# Designing a nanobody against LptE

The target is the LPS-assembly lipoprotein LptE from Candidatus Pelagibacterales.

Target sequence: MKNKFFLFFLSLLFLSNCGYKPIYSTKNLNFTIENIEKSNTSLNNKFEKSINSLKNTENDKKINIKIESEKKIKIKSKDSKGNALVFEIEIYLKFTSPNIDNKREKLFLRKITFNNSDDKFKLKQYENELEDILINEIVEDLISYLSSI

Starting nanobody, numbered sequentially along the chain: QVQLVESGGGLVQPGGSLRLSCAASGFKLSWFTLGWFRQDPGKEREFVAALKWSDGSTAYADSVKGRFTISRDNAKNTLYLQMNNPKPEDTAVYYCARADTFDPVRSASEYEYWGQGTQVTVSS

The predicted pose of the binder on its target:
């Protein structure tokens, strides 16, 4: 009885430690993004929209950023006939802070795989959903980086 | 799409010199770090040198510092490893690699893309 109760209690502690972890919150930002320099691409516009959707705090530290982005889709595996089975989508964001004396540059990257499908319409829709997920994850990485410097 | 093609390997005498080249294509070089690794049969790949493409800043393994020089040619999209005063222990297959990082990194696990390798043999 006591050993089974102890093991059960220890199991509950494990579940608590592996439970929900909050994603980085922007409510405590130590900076305000004043301007975002970018070229007018669909991907850059999605990044800007995602960055602007974050709540800015009142803070005297104002920064300007430049972003460049790229999406790549590559074949990860093929069947025996050479047809694509698994794709990988990669999204890159190059960040630059144009401070002449303390210029900062960083590359952010996220990747995810997805299966090919004969339904081209659903495949494209799923690709777009994955793109949005990766963009949001990269923006969280960027905000975390900016908060740490 | 990403391609890294090494060349310039071969036989070299101790105290001589050899220059390895790595032609790079299919990506924006200025976004990444490129590096040289080497591998003896039956061993893990060993870091040799890395270069941040955008500004040319470098990192070296202690075993090659002062003897090997990593450099690049922006016009040719080519990474180099100048091997001066090679020793028999420098005998290995040398690999060009690209990390998914902007800044130089030393761990092979940070490098996603690899060339096919070029053999360097330093006679004993």
């Amino acid at each position: 009885m006591k050993n089974k109760f102890f093991l059960f209690f220890l199991s509950l502690l494990f579940l608590s430690n592996c439970g929900y972890k909050p994603i980085y919150s922007t409510k405590n930002l130590n900076f305000t993004i004043e301007n975002i320099e970018k070229s007018n691409t669909s991907l850059n516009n999605k990044f800007e929209k995602s960055i602007n959707s974050l709540k800015n705090t009142e803070n005297d530290k104002k920064i300007n950023i430049k972003i460049e982005s790229e999406k790549k889709i590559k074949i990860k595996s093929k069947d025996s006939k050479g047809n694509a089975l698994v794709f990988e989508i990669e999204i890159y964001l190059k960040f630059t802070s144009p401070n002449i004396d303390n210029k900062r540059e960083k590359l952010f990257l996220r990747k995810i795989t997805f299966n090919n499908s004969d339904d081209k319409f659903k495949l494209k829709q799923y690709e777009n959903e994955l793109e949005d997920i990766l963009i949001n994850e990269i923006v969280e990485d960027l905000i975390s980086y900016l908060s740490s410097i | 799409q990403v391609q890294l093609v090494e060349s310039g390997g071969g036989l070299v005498q101790p105290g001589g010199s050899l220059r390895l080249s790595c032609a790079a294509s299919g990506f924006k070089l200025s976004w990444f770090t490129l590096g040289w690794f080497r591998q003896d049969p039956g061993k893990e790949r060993e870091f040799v040198a890395a270069l941040k493409w955008s500004d040319g800043s470098t990192a070296y393994a202690d075993s090659v510092k002062g003897r090997f020089t990593i450099s690049r040619d922006n016009a040719k999209n080519t990474l180099y490893l100048q091997m001066n005063n090679p020793k028999p222990e420098d005998t290995a297959v040398y690999y060009c690699a690209r990390a998914d990082t902007f800044d130089p990194v030393r761990s092979a696990s940070e490098y996603e893309y690899w060339g096919q390798g070029t053999q360097v043999t330093v006679s004993s």

All structures and outcomes here are computed predictions, not laboratory measurements.

## Round 1

The binder's F102, in CDR3, packs against target K94 and E105. Is F102R predicted to favour or disfavour binding?

It strongly disfavours predicted binding. No reliable complex emerges, so the arginine's contacts are unknown. A positive charge beside target K94 may be a poor substitute for nonpolar packing.

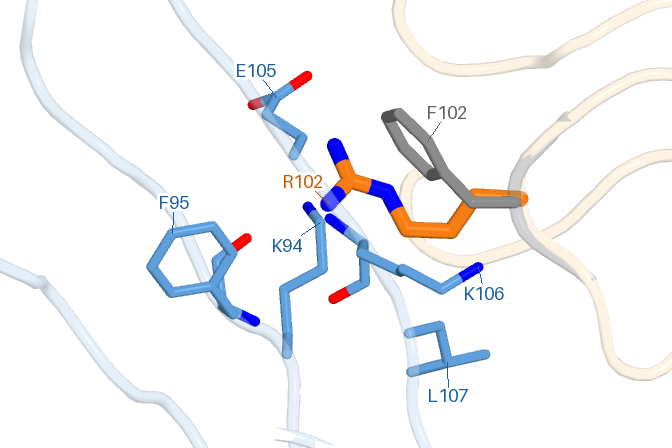
F102R overlaid on the earlier pose near target K94, E105 and L107, with the old side chain gray, the new one orange and target residues blue. Only one of the repeated predictions is pictured each time, with dashes for its possible hydrogen bonds; a bond that most other predictions lack is treated as absent in the text.

## Round 2

In the binder's CDR1, K28 grazes target E70, while W31 lies across target E68, S69, E70, Y92, K94 and L107. Predict the consequence of K28N+W31L for target engagement.

Engagement is probably much weaker, and the model finds no convincing pose. Leucine likely cannot cover the surface that tryptophan does, though this round cannot separate the mutations.

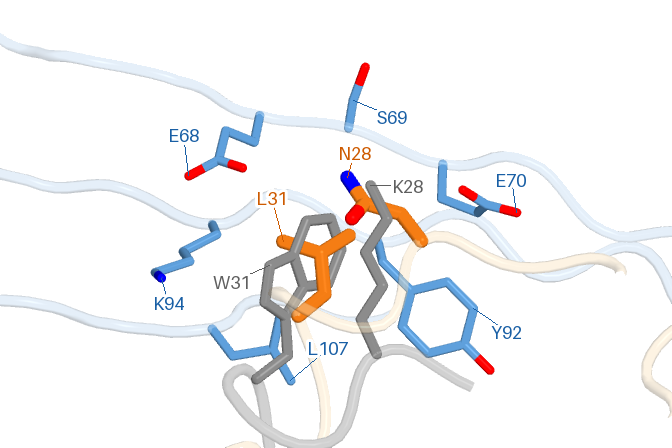
K28N+W31L with target E68, E70, Y92, K94 and L107.

## Round 3

The binder's D100, in CDR3, packs against target L109 and forms a salt bridge with target K111. Would D100Y make it a poorer binder?

Yes, a far poorer one by prediction, with no dependable placement on the target. Tyrosine gives up the charge and adds a rigid ring that may not fit here.

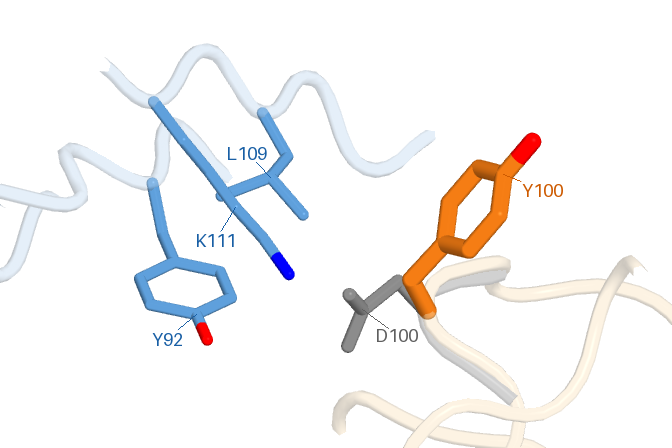
D100Y overlaid on the earlier pose near target Y92, L109 and K111.

## Round 4

Beside the binder's W31, F32 rests on target Y92 and L107. Binder E112 pairs with target K111 but lies near the like-charged target E88. How does W31L+F32Y+E112D compare with the running best in affinity?

It is predicted to fall far short, and its pose is uncertain. W31L, shared with round 2, is a natural suspect, but the other mutations could contribute.

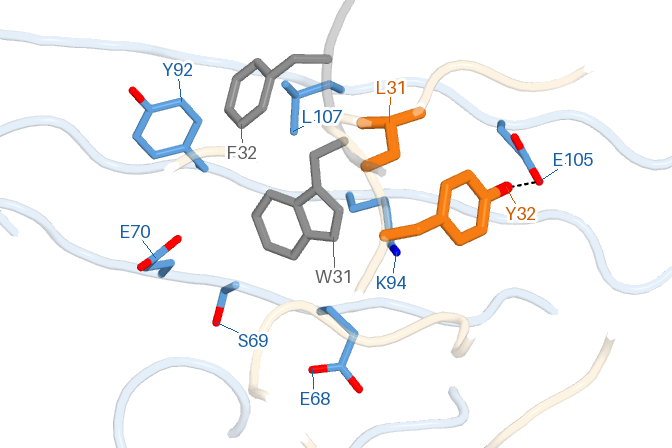
W31L+F32Y with target E70, Y92, K94 and L107.

## Round 5

The binder's R98 hydrogen-bonds to target Y92, close to the like-charged target K72. Binder D100 contacts target L109 and K111, and binder Y113 hydrogen-bonds to target K74 and E90. Does R98E+D100T+Y113D favour binding or disfavour it?

It disfavours predicted binding. Binder E98 makes no lasting contact, and T100 keeps only target L109. New salt bridges join binder D113 to target K74 and binder K28 to target E68, but apparently do not repay the lost interactions.

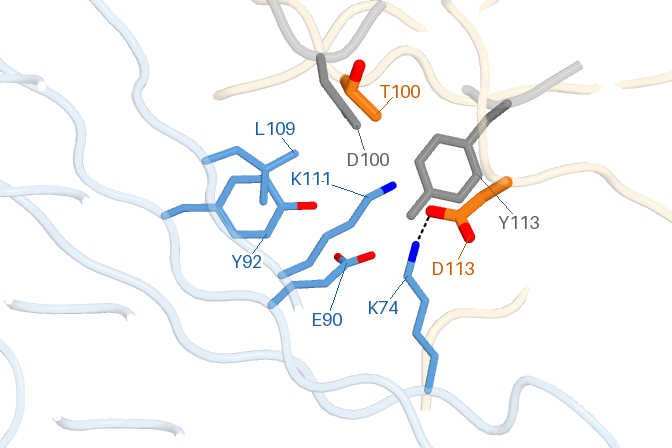
D100T+Y113D with target K74, E90, L109 and K111.

## Round 6

The binder's Y113, at the end of CDR3, reaches both K74 and E90 of the target. What happens to binding with Y113T?

Binding probably deteriorates. Threonine holds no stable contact, although binder F102 picks up target L107. The new side chain still has a hydroxyl, but is likely too short to deliver it to the same partners.

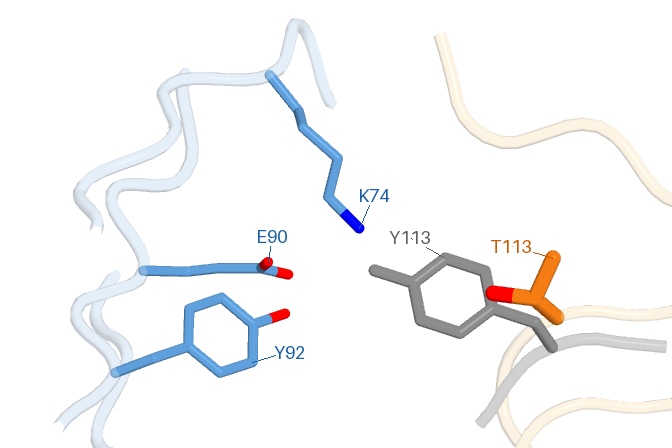
Y113T with target K74, E90 and Y92.

## Round 7

The binder's K28 only brushes target E70, while its D100 meets target L109 and K111. Is K28R+D100N expected to favour or disfavour binding?

It favours predicted binding and becomes the running best. Binder R28 forms a salt bridge with target E68. Binder N100 stays against target L109 without the bridge to K111, and binder R98 loses its hydrogen bond to target Y92. Arginine's broad charged tip plausibly suits the acidic patch, but neither mutation is tested alone.

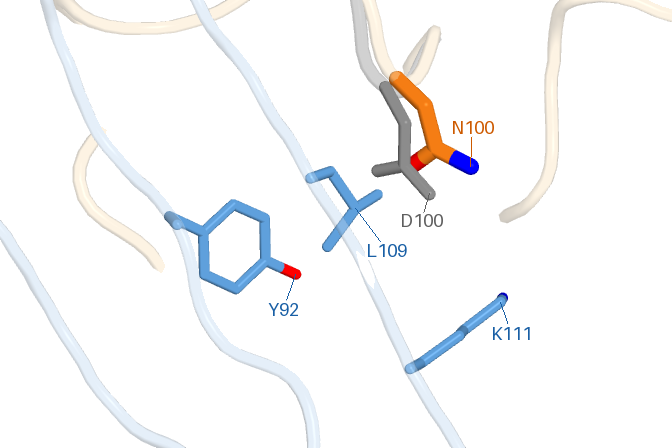
D100N with target Y92, L109 and K111.

## Round 8

The binder's R28 now pairs with target E68, and its F102 lies on target K94 and E105. Predict the consequence of R28E+F102N for target engagement.

Engagement is probably much weaker, with no trustworthy pose. Glutamate would face a like charge, and asparagine offers little nonpolar surface. Either could account for the drop.

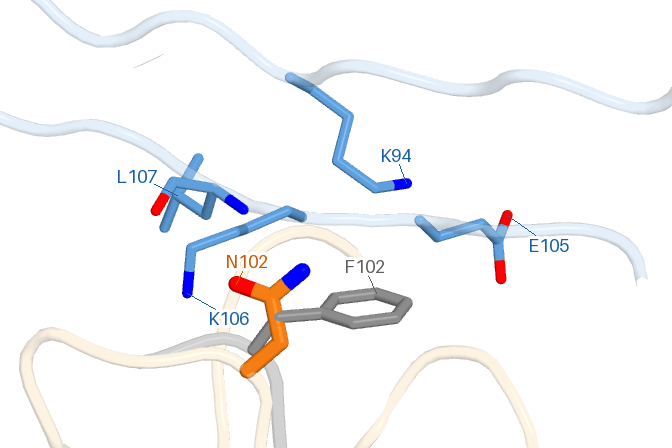
F102N overlaid on the earlier pose near target K94, E105, K106 and L107.

## Round 9

The binder's W31 covers target E68 to E70, along with Y92, K94 and L107. Suppose W31L alone were present. Would this be a poorer binder?

Yes, it is predicted to be far poorer, and no credible complex forms. W31L could therefore suffice to explain rounds 2 and 4. Hydrophobicity alone seems inadequate here, presumably because spanning neighbouring target strands takes a broad, flat ring.

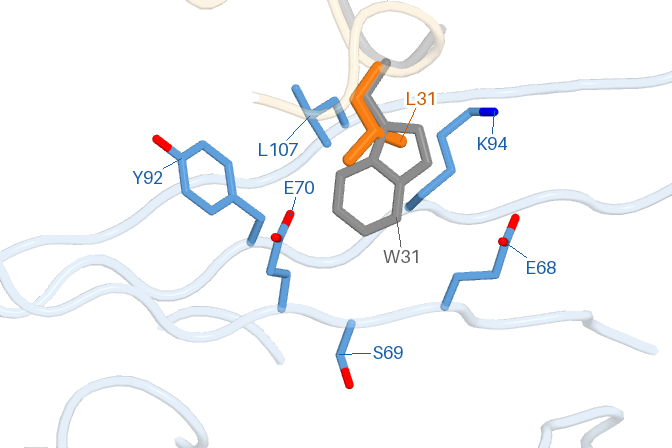
W31L overlaid on the earlier pose near target E68, E70, Y92, K94 and L107.

## Round 10

The hydroxyl of binder Y113 can both donate and accept hydrogen bonds, and this residue bonds to target K74 and E90. How does Y113W compare with the running best in affinity?

Its predicted affinity falls far short. Tryptophan merely grazes target K74 and loses both hydrogen bonds. Aromatic character evidently does not replace a well-placed hydroxyl.

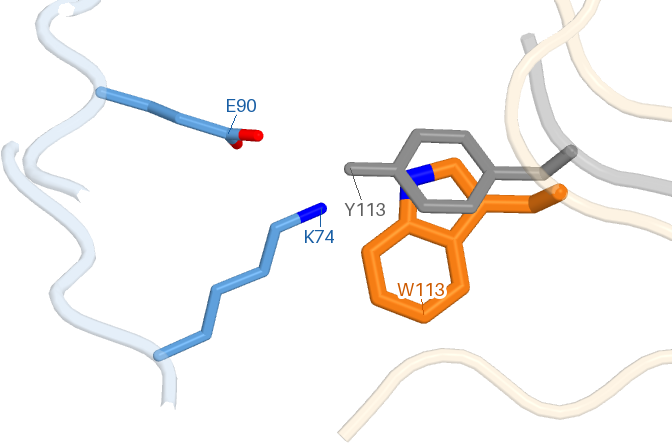
Y113W with target K74 and E90.

## Round 11

The binder's F102 still sits against target K94 and E105. Does F102I favour binding or disfavour it?

It strongly favours predicted binding and is carried forward. Isoleucine keeps those contacts and adds target K106. Binder K52, in CDR2, gains a salt bridge with target E105, and binder E112 is no longer close to target E88. A compact, branched side chain may let the nanobody seat better while keeping the nonpolar character that arginine and asparagine lack.

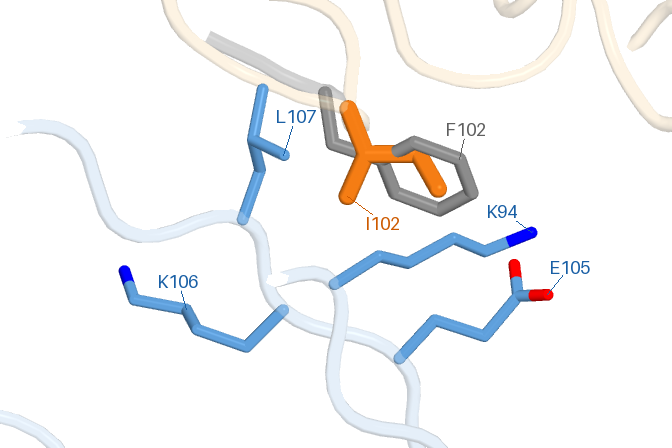
F102I with target K94, E105, K106 and L107.

## Round 12

The binder's E112 pairs with target K111 and now lies near the acidic target E90. Binder Y113 bonds to target K74 and E90. What happens to binding with E112D+Y113P?

Binding probably deteriorates. Binder D112 keeps both the salt bridge and the acidic neighbour, while P113 makes no persistent contact. Binder R98 regains target Y92, but R28 loses a salt bridge that the running best makes with target E70. Given rounds 6 and 10, losing tyrosine is the likelier cause.

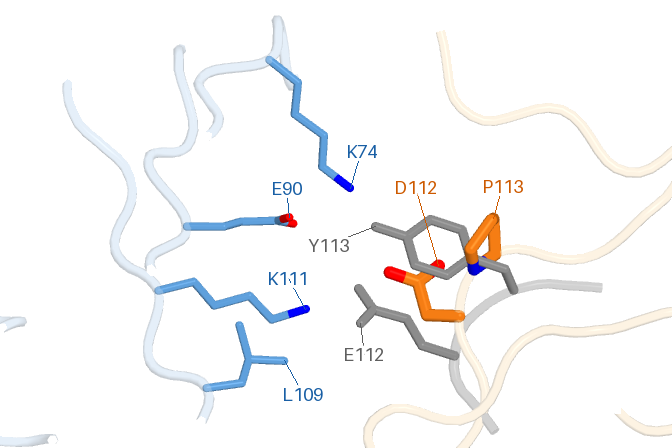
E112D+Y113P with target K74, E90 and K111.

## Round 13

The backbone of binder G26 hydrogen-bonds to target K72. Binder N100 touches target L109, and binder E112 pairs with target K111 near E90. Is G26T+N100M+E112D predicted to favour or disfavour binding?

It favours predicted binding and becomes the running best. Binder T26 has no steady contact, but neighbouring F27 now settles on target E70, K72 and Y92. Binder M100 packs against target L109, and D112 keeps its salt bridge without crowding target E90. A shifted CDR1, better nonpolar packing and less repulsion may all help, but their shares are unknown.

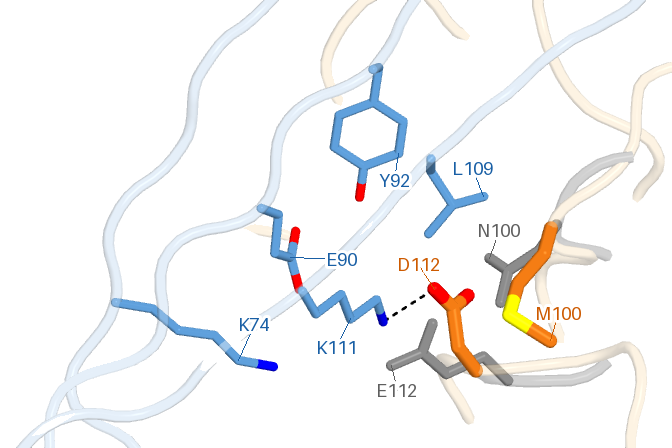
N100M+E112D with target E90, L109 and K111.

## Round 14

The binder's F27 rests on target E70, K72 and Y92, and its R98 hydrogen-bonds to that Y92. Binder Y113 bonds to target K74 and E90 and also packs against E90. Predict the consequence of F27I+R98I+Y113F for target engagement.

Engagement is probably much weaker, and the binder cannot be placed reliably. Removing a packing ring and the hydrogen-bonding groups together likely costs too much, though no single mutation can be blamed.

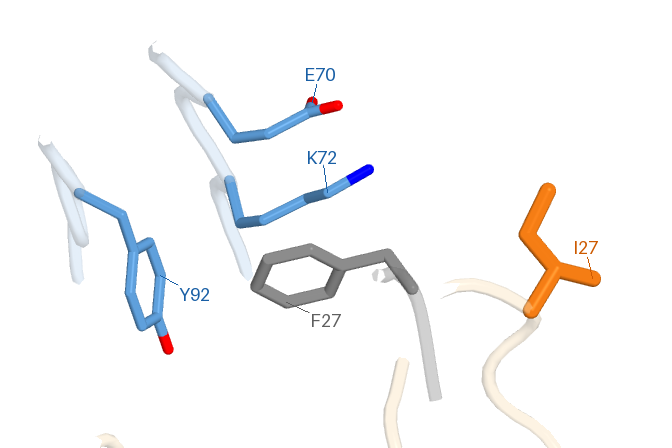
F27I overlaid on the earlier pose near target E70, K72 and Y92.

## Round 15

The binder's W31 still spans a largely polar patch of target E68, S69, E70, Y92, K94 and L107. Would W31N make it a poorer binder?

Yes, much poorer in the model, which settles on no clear pose. A small polar residue does no better than leucine, suggesting that the patch needs broad coverage.

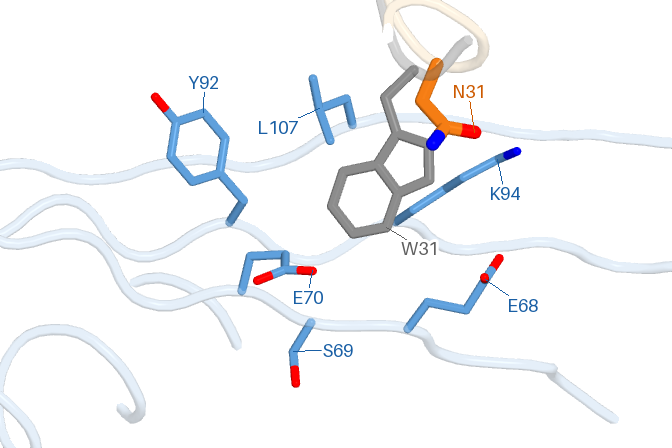
W31N overlaid on the earlier pose near target E68, E70, Y92, K94 and L107.

## Round 16

The binder's R28 forms salt bridges with target E68 and E70 and packs against E70. Binder M100 lies on target L109. How does R28H+M100F compare with the running best in affinity?

It is predicted to fall far short. Binder H28 packs against and hydrogen-bonds to target E70, but the salt bridges vanish. Binder F100 only skims target L107 and L109, and Y113 stops packing against target E90. Histidine's mostly neutral state and, echoing round 3, a rigid ring at position 100 are both plausible causes.

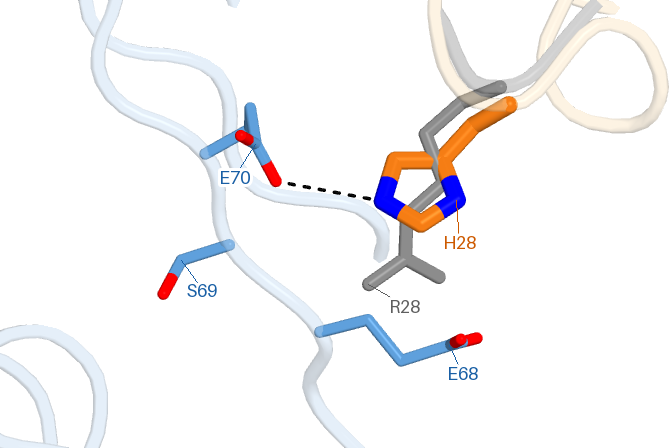
R28H with target E68, S69 and E70.

## Round 17

The binder's F32 nestles against target Y92 and L107. Does F32H favour binding or disfavour it?

It strongly disfavours predicted binding. Histidine keeps target Y92 but loses L107, probably because a smaller, more polar ring is a poor partner for leucine.

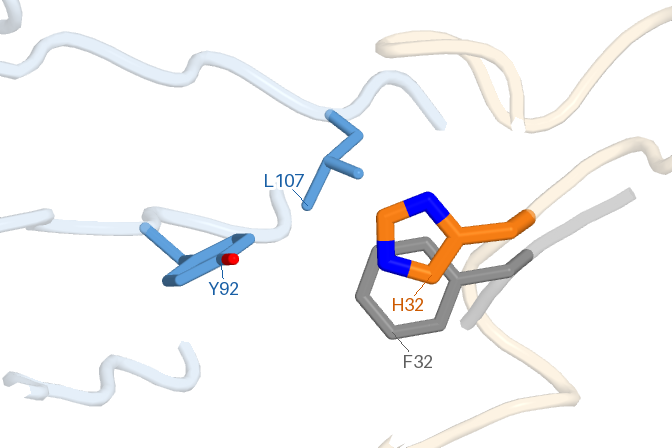
F32H with target Y92 and L107.

## Round 18

Binder F27 covers target E70, K72 and Y92, binder R28 pairs with target E68 and E70, and binder Y113 bonds to target K74 and E90. What happens to binding with F27Y+R28K+Y113R?

Binding probably deteriorates sharply, leaving no reliable pose to inspect. Arginine at binder position 113 could be repelled by target K74, but the CDR1 mutations may matter too.

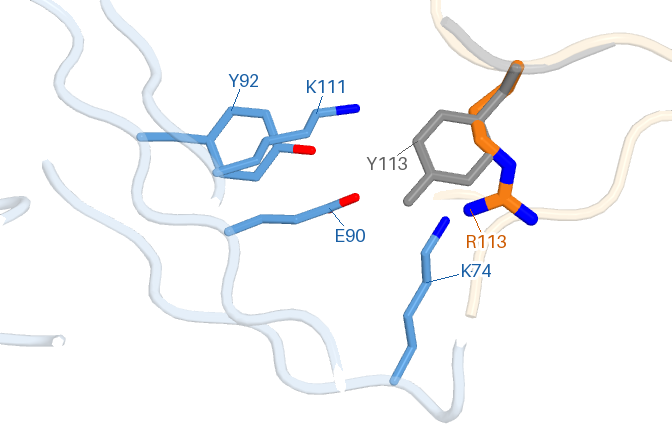
Y113R overlaid on the earlier pose near target K74, E90 and K111.

## What this target wants from a binder

The overall best design comes from round 13 and differs from the start by G26T+K28R+D100M+F102I+E112D. It is predicted to bind far better, with a confidently modelled interface.

Final sequence: QVQLVESGGGLVQPGGSLRLSCAASTFRLSWFTLGWFRQDPGKEREFVAALKWSDGSTAYADSVKGRFTISRDNAKNTLYLQMNNPKPEDTAVYYCARAMTIDPVRSASEYDYWGQGTQVTVSS

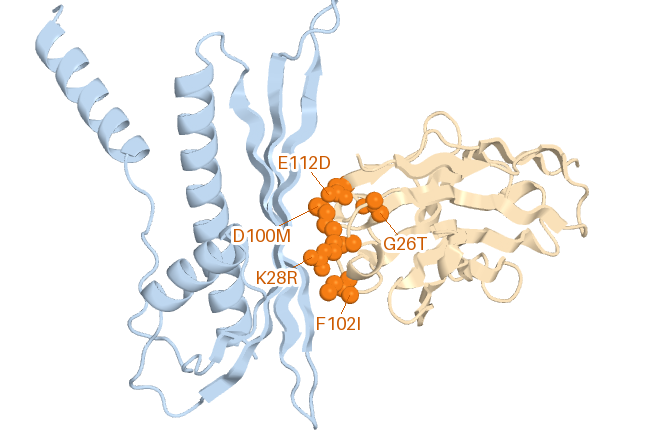
The final complex, with the target pale blue, the binder pale orange and side chains that differ from the start as orange spheres.

The predictions favour a binder that lays aromatic and aliphatic side chains across the target's strands and pairs with the surrounding charges. Single mutations give the firmest evidence. They support tryptophan at binder position 31 for broad coverage, phenylalanine at 32 against target Y92 and L107, isoleucine at 102 against target K94 and E105 to L107, and tyrosine at 113 to bond with target K74 and E90.

Combined mutations give weaker support to binder F27 over target Y92, binder R28 beside target E68 and E70, a flexible binder M100 on target L109, and binder D112 opposite target K111. Binder R98 adds a hydrogen bond to target Y92, and binder K52 a salt bridge to target E105.

The predictions argue against shrinking binder W31, putting polar residues at 32 or 102, placing an aromatic ring at 100, or replacing Y113. Removing the positive charge at binder position 28 also looks unfavourable, although it is never tested alone.